Scientist: The target is bacterial L-fucose mutarotase. Its site mixes hydrophobic side chains with charged groups and exposed backbone, so a binder has to cover greasy surface without stranding polar atoms away from water. Our binder is a nanobody, numbered sequentially along the chain rather than by an antibody scheme.

The target sequence is: MQQYALTLDLKDDPQLIVEYEHYHQQVWPEVLAAIRHVGVLEMKIFRTGNRMFMLMETSDDYDPQRAAEYFQSDAKSQQWEKLMDKFQQRIVGAPADVKWVAMDCCFQLSGQ

The starting nanobody is: QVQLQESGGGLVQAGGSLRLSCAASEHTRYAKAMGWFRQAPGKEREFVAAITRFRGTTYYADSVKGRFTISRDNAKRTQYLQMSSLKPEDTAVYYCAAIYLSWDNFPITEIIYWGQGTQVTVSS

The two are predicted to dock like this:
Amino acid sequence: MQQYALTLDLKDDPQLIVEYEHYHQQVWPEVLAAIRHVGVLEMKIFRTGNRMFMLMETSDDYDPQRAAEYFQSDAKSQQWEKLMDKFQQRIVGAPADVKWVAMDCCFQLSGQ
Amino acid sequence: QVQLQESGGGLVQAGGSLRLSCAASEHTRYAKAMGWFRQAPGKEREFVAAITRFRGTTYYADSVKGRFTISRDNAKRTQYLQMSSLKPEDTAVYYCAAIYLSWDNFPITEIIYWGQGTQVTVSS
Repeated sequence: MQQYALTLDLKDDPQLIVEYEHYHQQVWPEVLAAIRHVGVLEMKIFRTGNRMFMLMETSDDYDPQRAAEYFQSDAKSQQWEKLMDKFQQRIVGAPADVKWVAMDCCFQLSGQ
Repeated sequence: QVQLQESGGGLVQAGGSLRLSCAASEHTRYAKAMGWFRQAPGKEREFVAAITRFRGTTYYADSVKGRFTISRDNAKRTQYLQMSSLKPEDTAVYYCAAIYLSWDNFPITEIIYWGQGTQVTVSS
């Protein structure tokens, strides 16, 4: 099992934030199916204000390159990504085409 | 904006050494790794070496292991590639790279920003 931690902001607009959360109450079935197909076992998105954190867990054989090829050919996943641009805001200081920024694990209790 | 400026390239005889430098802008603070790639005429750009930003773990292509060493100076936002025992096959344009892991809705993808490149020429 592989683990990824990522962060992203939402535009700091209460109505957009409510709408973003509304879409995540009923994520399109095709998008959910695509996420599971590529080997994502669990995905949680946490929010405080306009700041978000994602924890994602994948199978051991999860291959980011193969997953990217699959999503590029999946029309519903591409439509979902375009829709998310309405709500999402880049992390200050990140490059223009970097959305979710990968985070480093800087402390792990079990490795003490 | 990500800005990467290489220096230190040039002409060297086989068996010689060169040290490449790459000065990076503040925008590289979120990169997972910094690295070097190279491109010989008529060939695809290929990986040479990388160093991770947080732990400083190093990775090398098989063709350069034992001859090249990547290092960094975080205070100067500069990374280095020390090249030794150079061969004519090492002749290429060398690119500094900032490597990001990004999630664009679903997969983790690599996004790589490149410098302008510096020519390294190894003569027989």

Colleague: The structures and binding effects here are all computed predictions, not measurements. The starting nanobody has no reliable placement on the target, so its contacts are unknown.

Scientist: Does isoleucine in place of Phe54, in the binder's CDR2, strengthen binding?

Colleague: No, predicted binding stays about the same. The placement remains uncertain, so contacts can't explain the result. The start remains the running best.

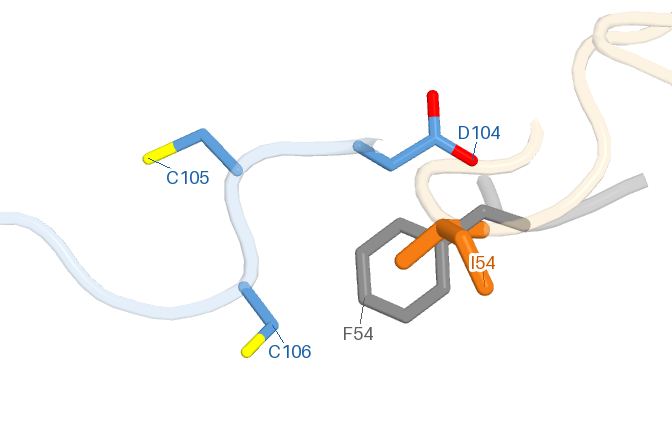
Isoleucine in place of binder Phe54, with target Asp104, Cys105 and Cys106; the old side chain is gray, the new one orange and target residues blue. Only one of the repeated predictions is pictured each time, with dashes for its possible hydrogen bonds; some don't hold up in repeat predictions, and the text doesn't count them.

Scientist: How does affinity change with arginine in place of Tyr30 in CDR1, plus valine in place of Ser102 and serine in place of Ile108 in CDR3?

Colleague: It is predicted to fall, so we stay with the start. With three mutations and no dependable structure, none can be singled out.

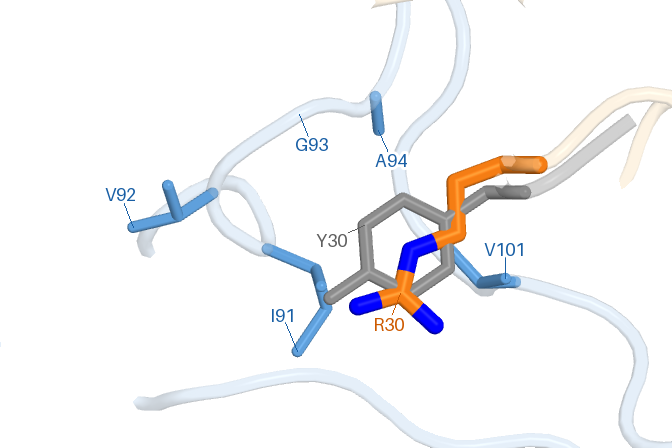
Arginine in place of binder Tyr30, with target Ile91, Val92, Gly93, Ala94 and Val101.

Scientist: Give me a call on phenylalanine in place of His27 in CDR1: keep, cut, or indifferent?

Colleague: Indifferent; modelled binding is flat. The less polar ring leaves the placement unresolved, and histidine stays.

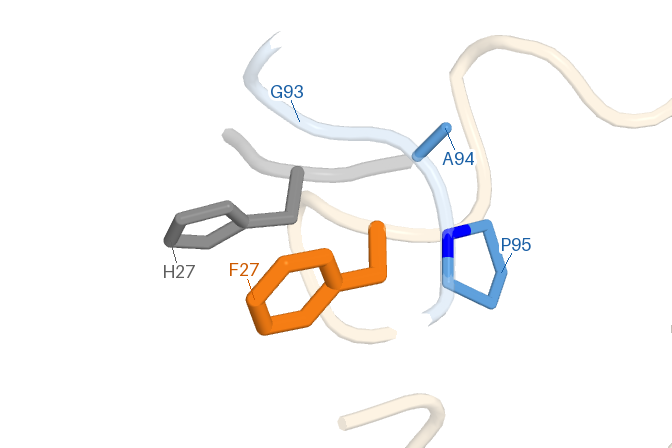
Phenylalanine in place of binder His27, with target Gly93, Ala94 and Pro95.

Scientist: Does methionine in place of the binder's Ile108 strengthen binding?

Colleague: No, it is expected to stay about the same. A flexible hydrophobic chain settles the complex no better than a branched one, and the running best stands.

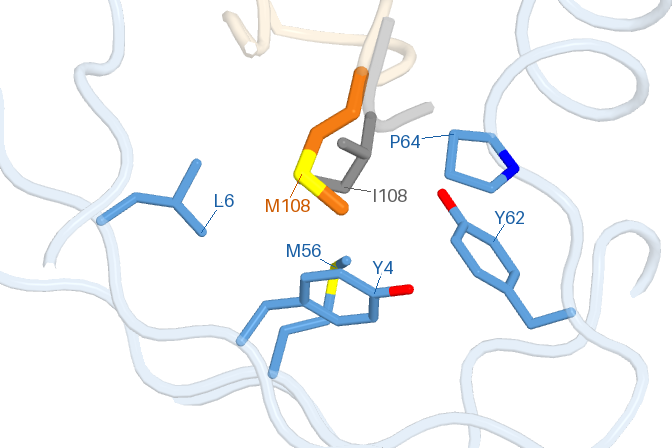
Methionine in place of binder Ile108, with target Tyr4, Leu6, Met56, Tyr62 and Pro64.

Scientist: What happens to affinity when the binder has methionine in place of Arg55, glutamate in place of Asp104 and histidine in place of Ile111?

Colleague: The prediction leaves it roughly unchanged. These CDR2 and CDR3 mutations yield no trustworthy contacts to interpret, and none is carried forward.

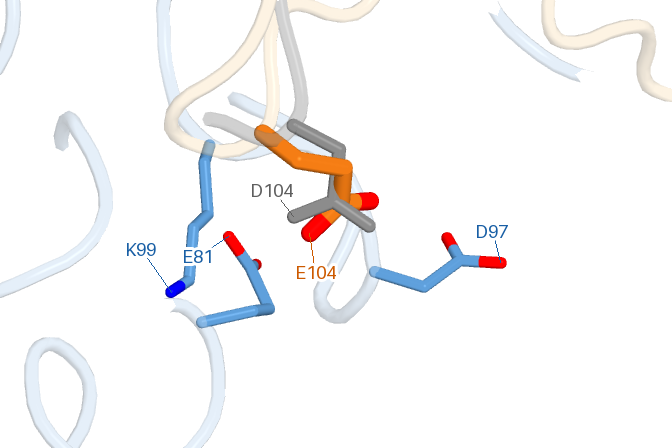
Glutamate in place of binder Asp104, with target Glu81, Asp97 and Lys99.

Scientist: Take isoleucine in place of Tyr100, tyrosine in place of Ile108 and arginine in place of Tyr113, all in CDR3. Keep, cut, or indifferent?

Colleague: Cut; predicted binding worsens. The binder's position is still too uncertain to say why.

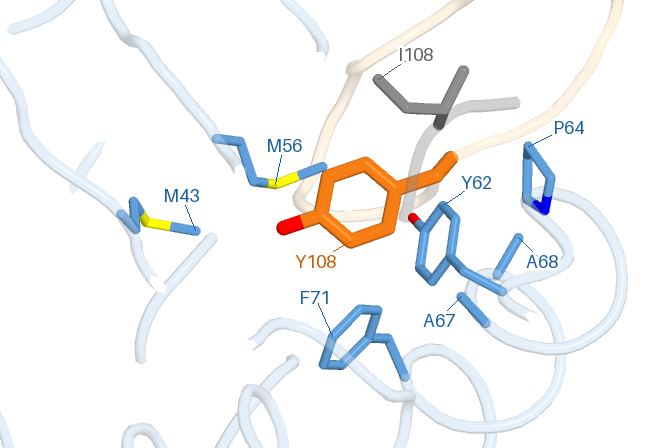
Tyrosine in place of binder Ile108, with target residues including Met43, Met56, Tyr62 and Phe71.

Scientist: Does glycine in place of Phe106, in CDR3, strengthen binding?

Colleague: Yes, predicted binding strengthens, and this becomes the running best. The binder now has a credible placement, with its Gly106 just grazing target Phe71. Since glycine offers so little contact, I infer that lost bulk or added backbone freedom lets the surrounding loop settle.

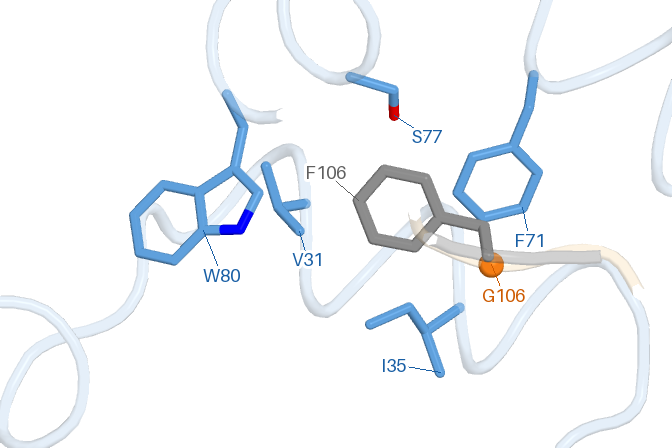
Glycine in place of binder Phe106, with target Val31, Ile35, Phe71, Ser77 and Trp80.

Scientist: The binder's Tyr100 rests against target Pro95 and Val98. How does phenylalanine in place of Tyr100 change affinity?

Colleague: Computed affinity hardly moves, so tyrosine stays. Phenylalanine meets the same residues, suggesting that the ring makes the contact and the hydroxyl adds little.

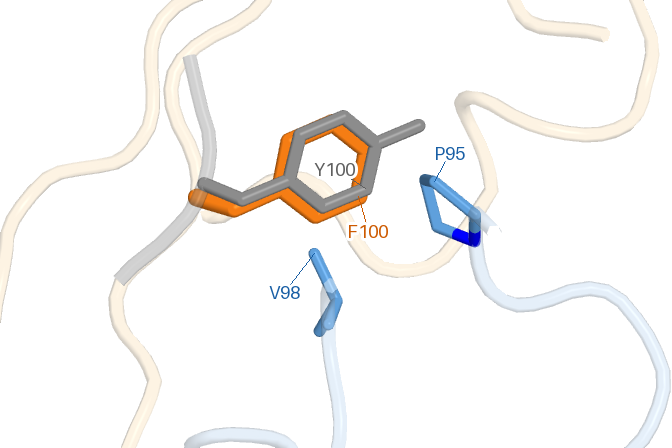
Phenylalanine in place of binder Tyr100, with target Pro95 and Val98.

Scientist: Pro107 in CDR3 lies against the target's helical Ala67 and Phe71. What's your call on leucine in place of Pro107?

Colleague: Cut; modelled binding worsens. The binder also loses its reliable placement. Leucine may be too large to sit against that helix, though there are no contacts to confirm it.

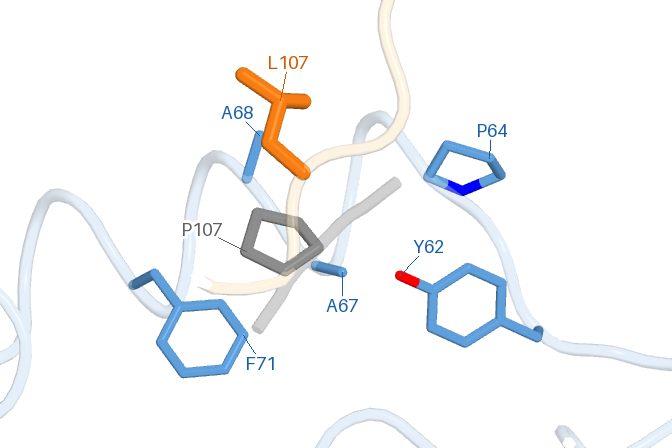
Leucine in place of binder Pro107, with target Tyr62, Pro64, Ala67, Ala68 and Phe71.

Scientist: At that same contact with target Ala67 and Phe71, does alanine in place of Pro107 strengthen binding?

Colleague: Yes, it strengthens predicted binding and joins Gly106 in the running best. Alanine sits against target Ala67 and Ala68. Elsewhere, binder Leu101 gains contact with target Ala102, and binder Trp103 forms a hydrogen bond with target Trp100, backbone to backbone. Given the leucine result, losing proline's ring seems insufficient; a small side chain probably lets the loop lie closer.

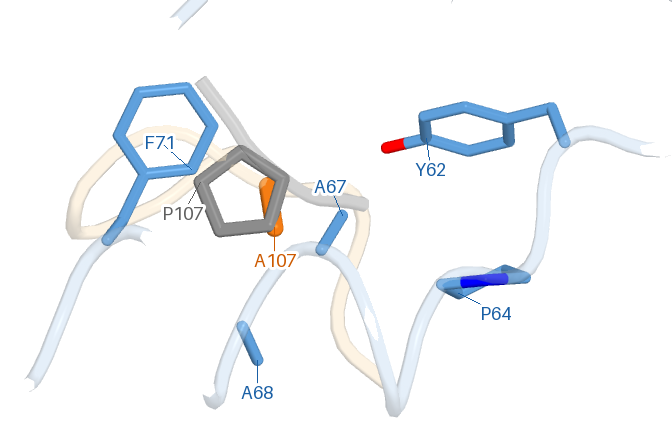
Alanine in place of binder Pro107, with target Tyr62, Pro64, Ala67, Ala68 and Phe71.

Scientist: Besides that backbone bond, Trp103 in CDR3 touches target Leu6, Met43, Met54, Met56 and Trp100. How does leucine in place of Trp103 change affinity?

Colleague: It is predicted to raise it, and leucine is carried forward. It reaches only target Met54, Met56 and Trp100, but binder Asn105 now meets target Phe71 and Ser77, and the backbone of binder Gly106 hydrogen-bonds to target Tyr62. Meanwhile, binder Ser102 and Asp104 let go of target Lys99, and binder Ile108 leaves target Leu6. The smaller hydrophobic residue may let the whole loop seat better.

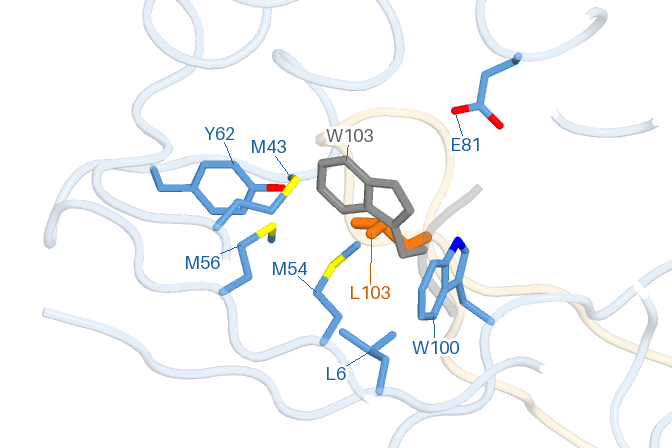
Leucine in place of binder Trp103, with target residues including Leu6, Met43, Met54, Met56 and Trp100.

Scientist: Binder Gly106 has that backbone bond to target Tyr62. Phenylalanine in place of Gly106: keep, cut, or indifferent?

Colleague: Indifferent; computed binding is flat, and glycine stays. The ring contacts target Val31, Ile35, Met43, Phe71 and Trp80. Binder Arg55 gains a hydrogen bond to the backbone of target Cys105, while binder Ala107 loses target Phe71. Removing this ring helps in the starting design, so its effect probably depends on its neighbours. With Leu103 and Ala107 it seems tolerated, but its extra contacts bring no net gain.

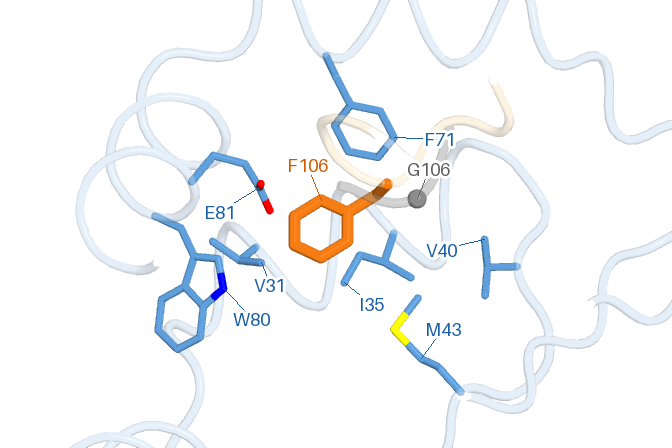
Phenylalanine in place of binder Gly106, with target residues including Val31, Ile35, Met43, Phe71 and Trp80.

Scientist: The next variant has tryptophan in place of His27, glutamate in place of Asn105 and leucine in place of Tyr113. The histidine touches target Gly93. The asparagine touches target Phe71, Ser77 and Glu81, with a backbone hydrogen bond to Glu81. The tyrosine lies on target Pro95 and hydrogen-bonds to Asp97. Does this combination strengthen binding?

Colleague: No, predicted binding gets weaker, and the running best stands. Binder Trp27 and Leu113 make no lasting contact, and Glu105 retains only target Phe71. Binder Val2 loses target Pro95 and binder Tyr30 loses its bond to target Val92, although binder Ser102 picks up target Val98 and Lys99. Repulsion between the new glutamate and target Glu81 is plausible, but any of the three mutations could contribute.

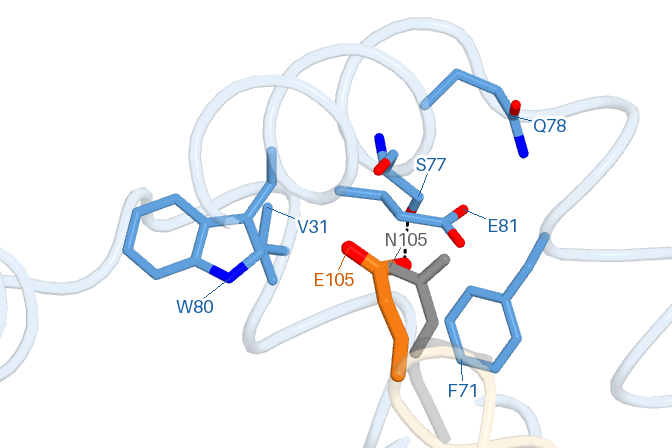
Glutamate in place of binder Asn105, with target residues including Phe71, Ser77 and Glu81.

Scientist: Now take phenylalanine in place of Tyr100, isoleucine in place of Thr109 and phenylalanine in place of Tyr113, all in CDR3. Tyr100 touches target Pro95 and Val98, Thr109 has no consistent partner, and Tyr113 engages target Pro95 and Asp97. How does affinity change?

Colleague: It is expected to rise, and all three enter the running best. Both phenylalanines lie against target Pro95 and Val98, while binder Ile109 only brushes target Ala68. Binder Ile108 trades packing against target Tyr62 and Pro64 for Leu6, and binder positions 111 and 113 both lose target Asp97. Less polar rings may suit the proline and valine patch. Phe100 alone is neutral in an earlier design, which hints at the other mutations without isolating either.

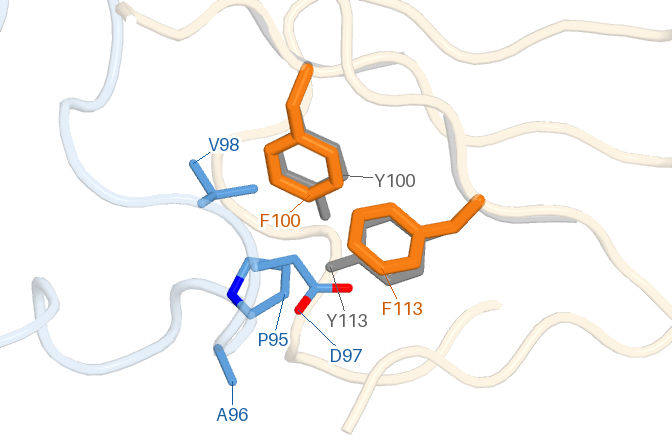
Phenylalanines in place of binder Tyr113 and Tyr100, with target Pro95, Ala96, Asp97 and Val98.

Scientist: Consider leucine in place of Phe100, alanine in place of Asn105 and phenylalanine in place of Ala107. Binder Phe100 covers target Pro95 and Val98. Binder Asn105 touches target Phe71 and hydrogen-bonds with Ser77 and Glu81, and binder Ala107 meets target Ala67, Ala68 and Phe71. Keep, cut, or indifferent?

Colleague: Cut; modelled binding is far worse. Leucine keeps the same partners, but alanine loses the bond to target Ser77's backbone. Binder Phe107 reaches target Ala34, Ile35, Val38, Ala67, Tyr70 and Phe71. Binder Gly106 loses its bond to target Tyr62, and binder Ile111 and Phe113 leave target Val98, despite gains such as a salt bridge from binder Arg53 to target Asp104. Bulk at 107 may displace the loop, consistent with leucine there, but this variant doesn't isolate it.

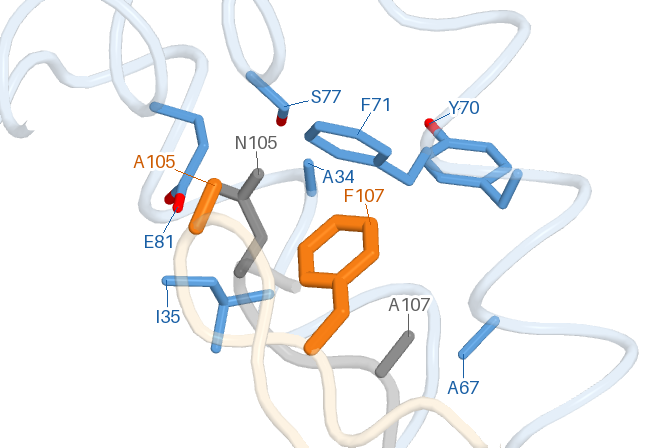
Phenylalanine in place of binder Ala107 and alanine in place of Asn105, with target residues including Ile35, Ala67, Phe71, Ser77 and Glu81.

Scientist: Binder Ile108 sits against target Tyr4, Leu6 and Met56, and its backbone hydrogen-bonds to target Tyr62. Does phenylalanine in place of Ile108 strengthen binding?

Colleague: No, predicted binding gets much weaker, so isoleucine stays. Phenylalanine keeps those contacts and also presses against target Tyr62. However, binder Tyr30, Leu101 and Ser102 lose their hydrogen bonds to the backbone of target Val92, Ala102 and Trp100, respectively. Binder Ser102 shifts to target Val98 and Lys99, and binder Arg53 pairs with target Asp104. The rigid ring probably pushes the binder out of register, whereas methionine, neutral in the unsettled starting design, can bend.

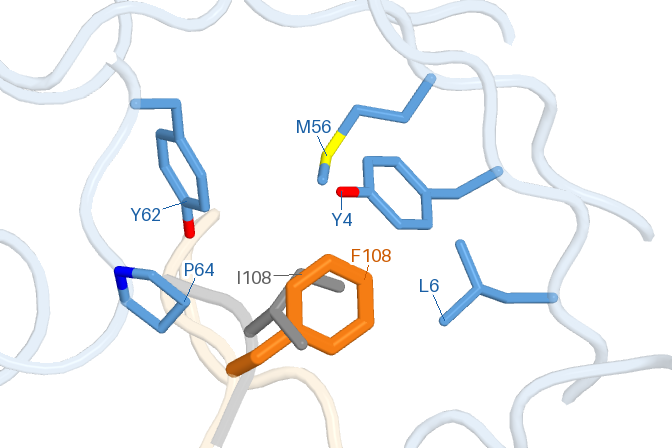
Phenylalanine in place of binder Ile108, with target Tyr4, Leu6, Met56, Tyr62 and Pro64.

Scientist: Which design comes out best overall?

Colleague: The one carrying Phe100, Leu103, Gly106, Ala107, Ile109 and Phe113. It is predicted to bind far better than the start, with moderate confidence in its interface.

Its sequence is: QVQLQESGGGLVQAGGSLRLSCAASEHTRYAKAMGWFRQAPGKEREFVAAITRFRGTTYYADSVKGRFTISRDNAKRTQYLQMSSLKPEDTAVYYCAAIFLSLDNGAIIEIIFWGQGTQVTVSS

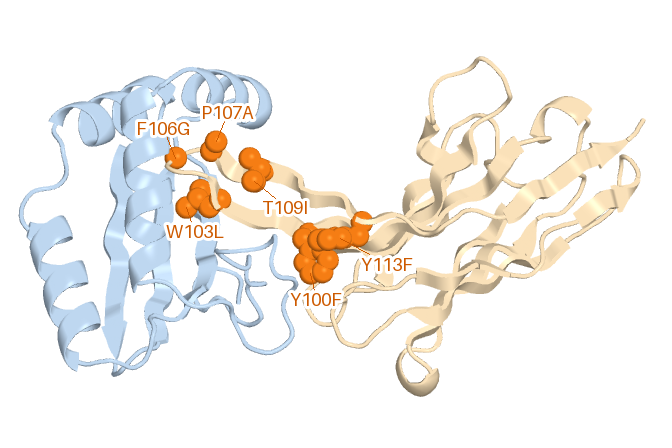
The whole final complex, with the target pale blue, the binder pale orange and side chains that differ from the start as orange spheres.

Scientist: So what does this target want from a binder?

Colleague: The predictions favor a closely fitted CDR3 with modest side chains at its centre. That means leucine at 103 against target Met54, Met56 and Trp100, alanine at 107 against the target helix, and isoleucine at 108 against the target's strands. Glycine suffices at 106. Phenylalanines at 100 and 113 cover target Pro95 and Val98, though their benefit appears only together with binder Ile109.

Polar contacts surround that core in the model. Binder Tyr30, Leu101, Ser102 and Asn105 hydrogen-bond to target backbone, the binder's backbone at 106 and 108 bonds to target Tyr62, and binder Lys32 forms a salt bridge with target Asp104.

The predictions argue against tryptophan at binder position 103, bulk at 107 and an aromatic ring at 108. More tentatively, they favor leaving binder Asn105 alone. Above all, they disfavor enlarging a side chain for extra contact when that costs the loop its backbone hydrogen bonds.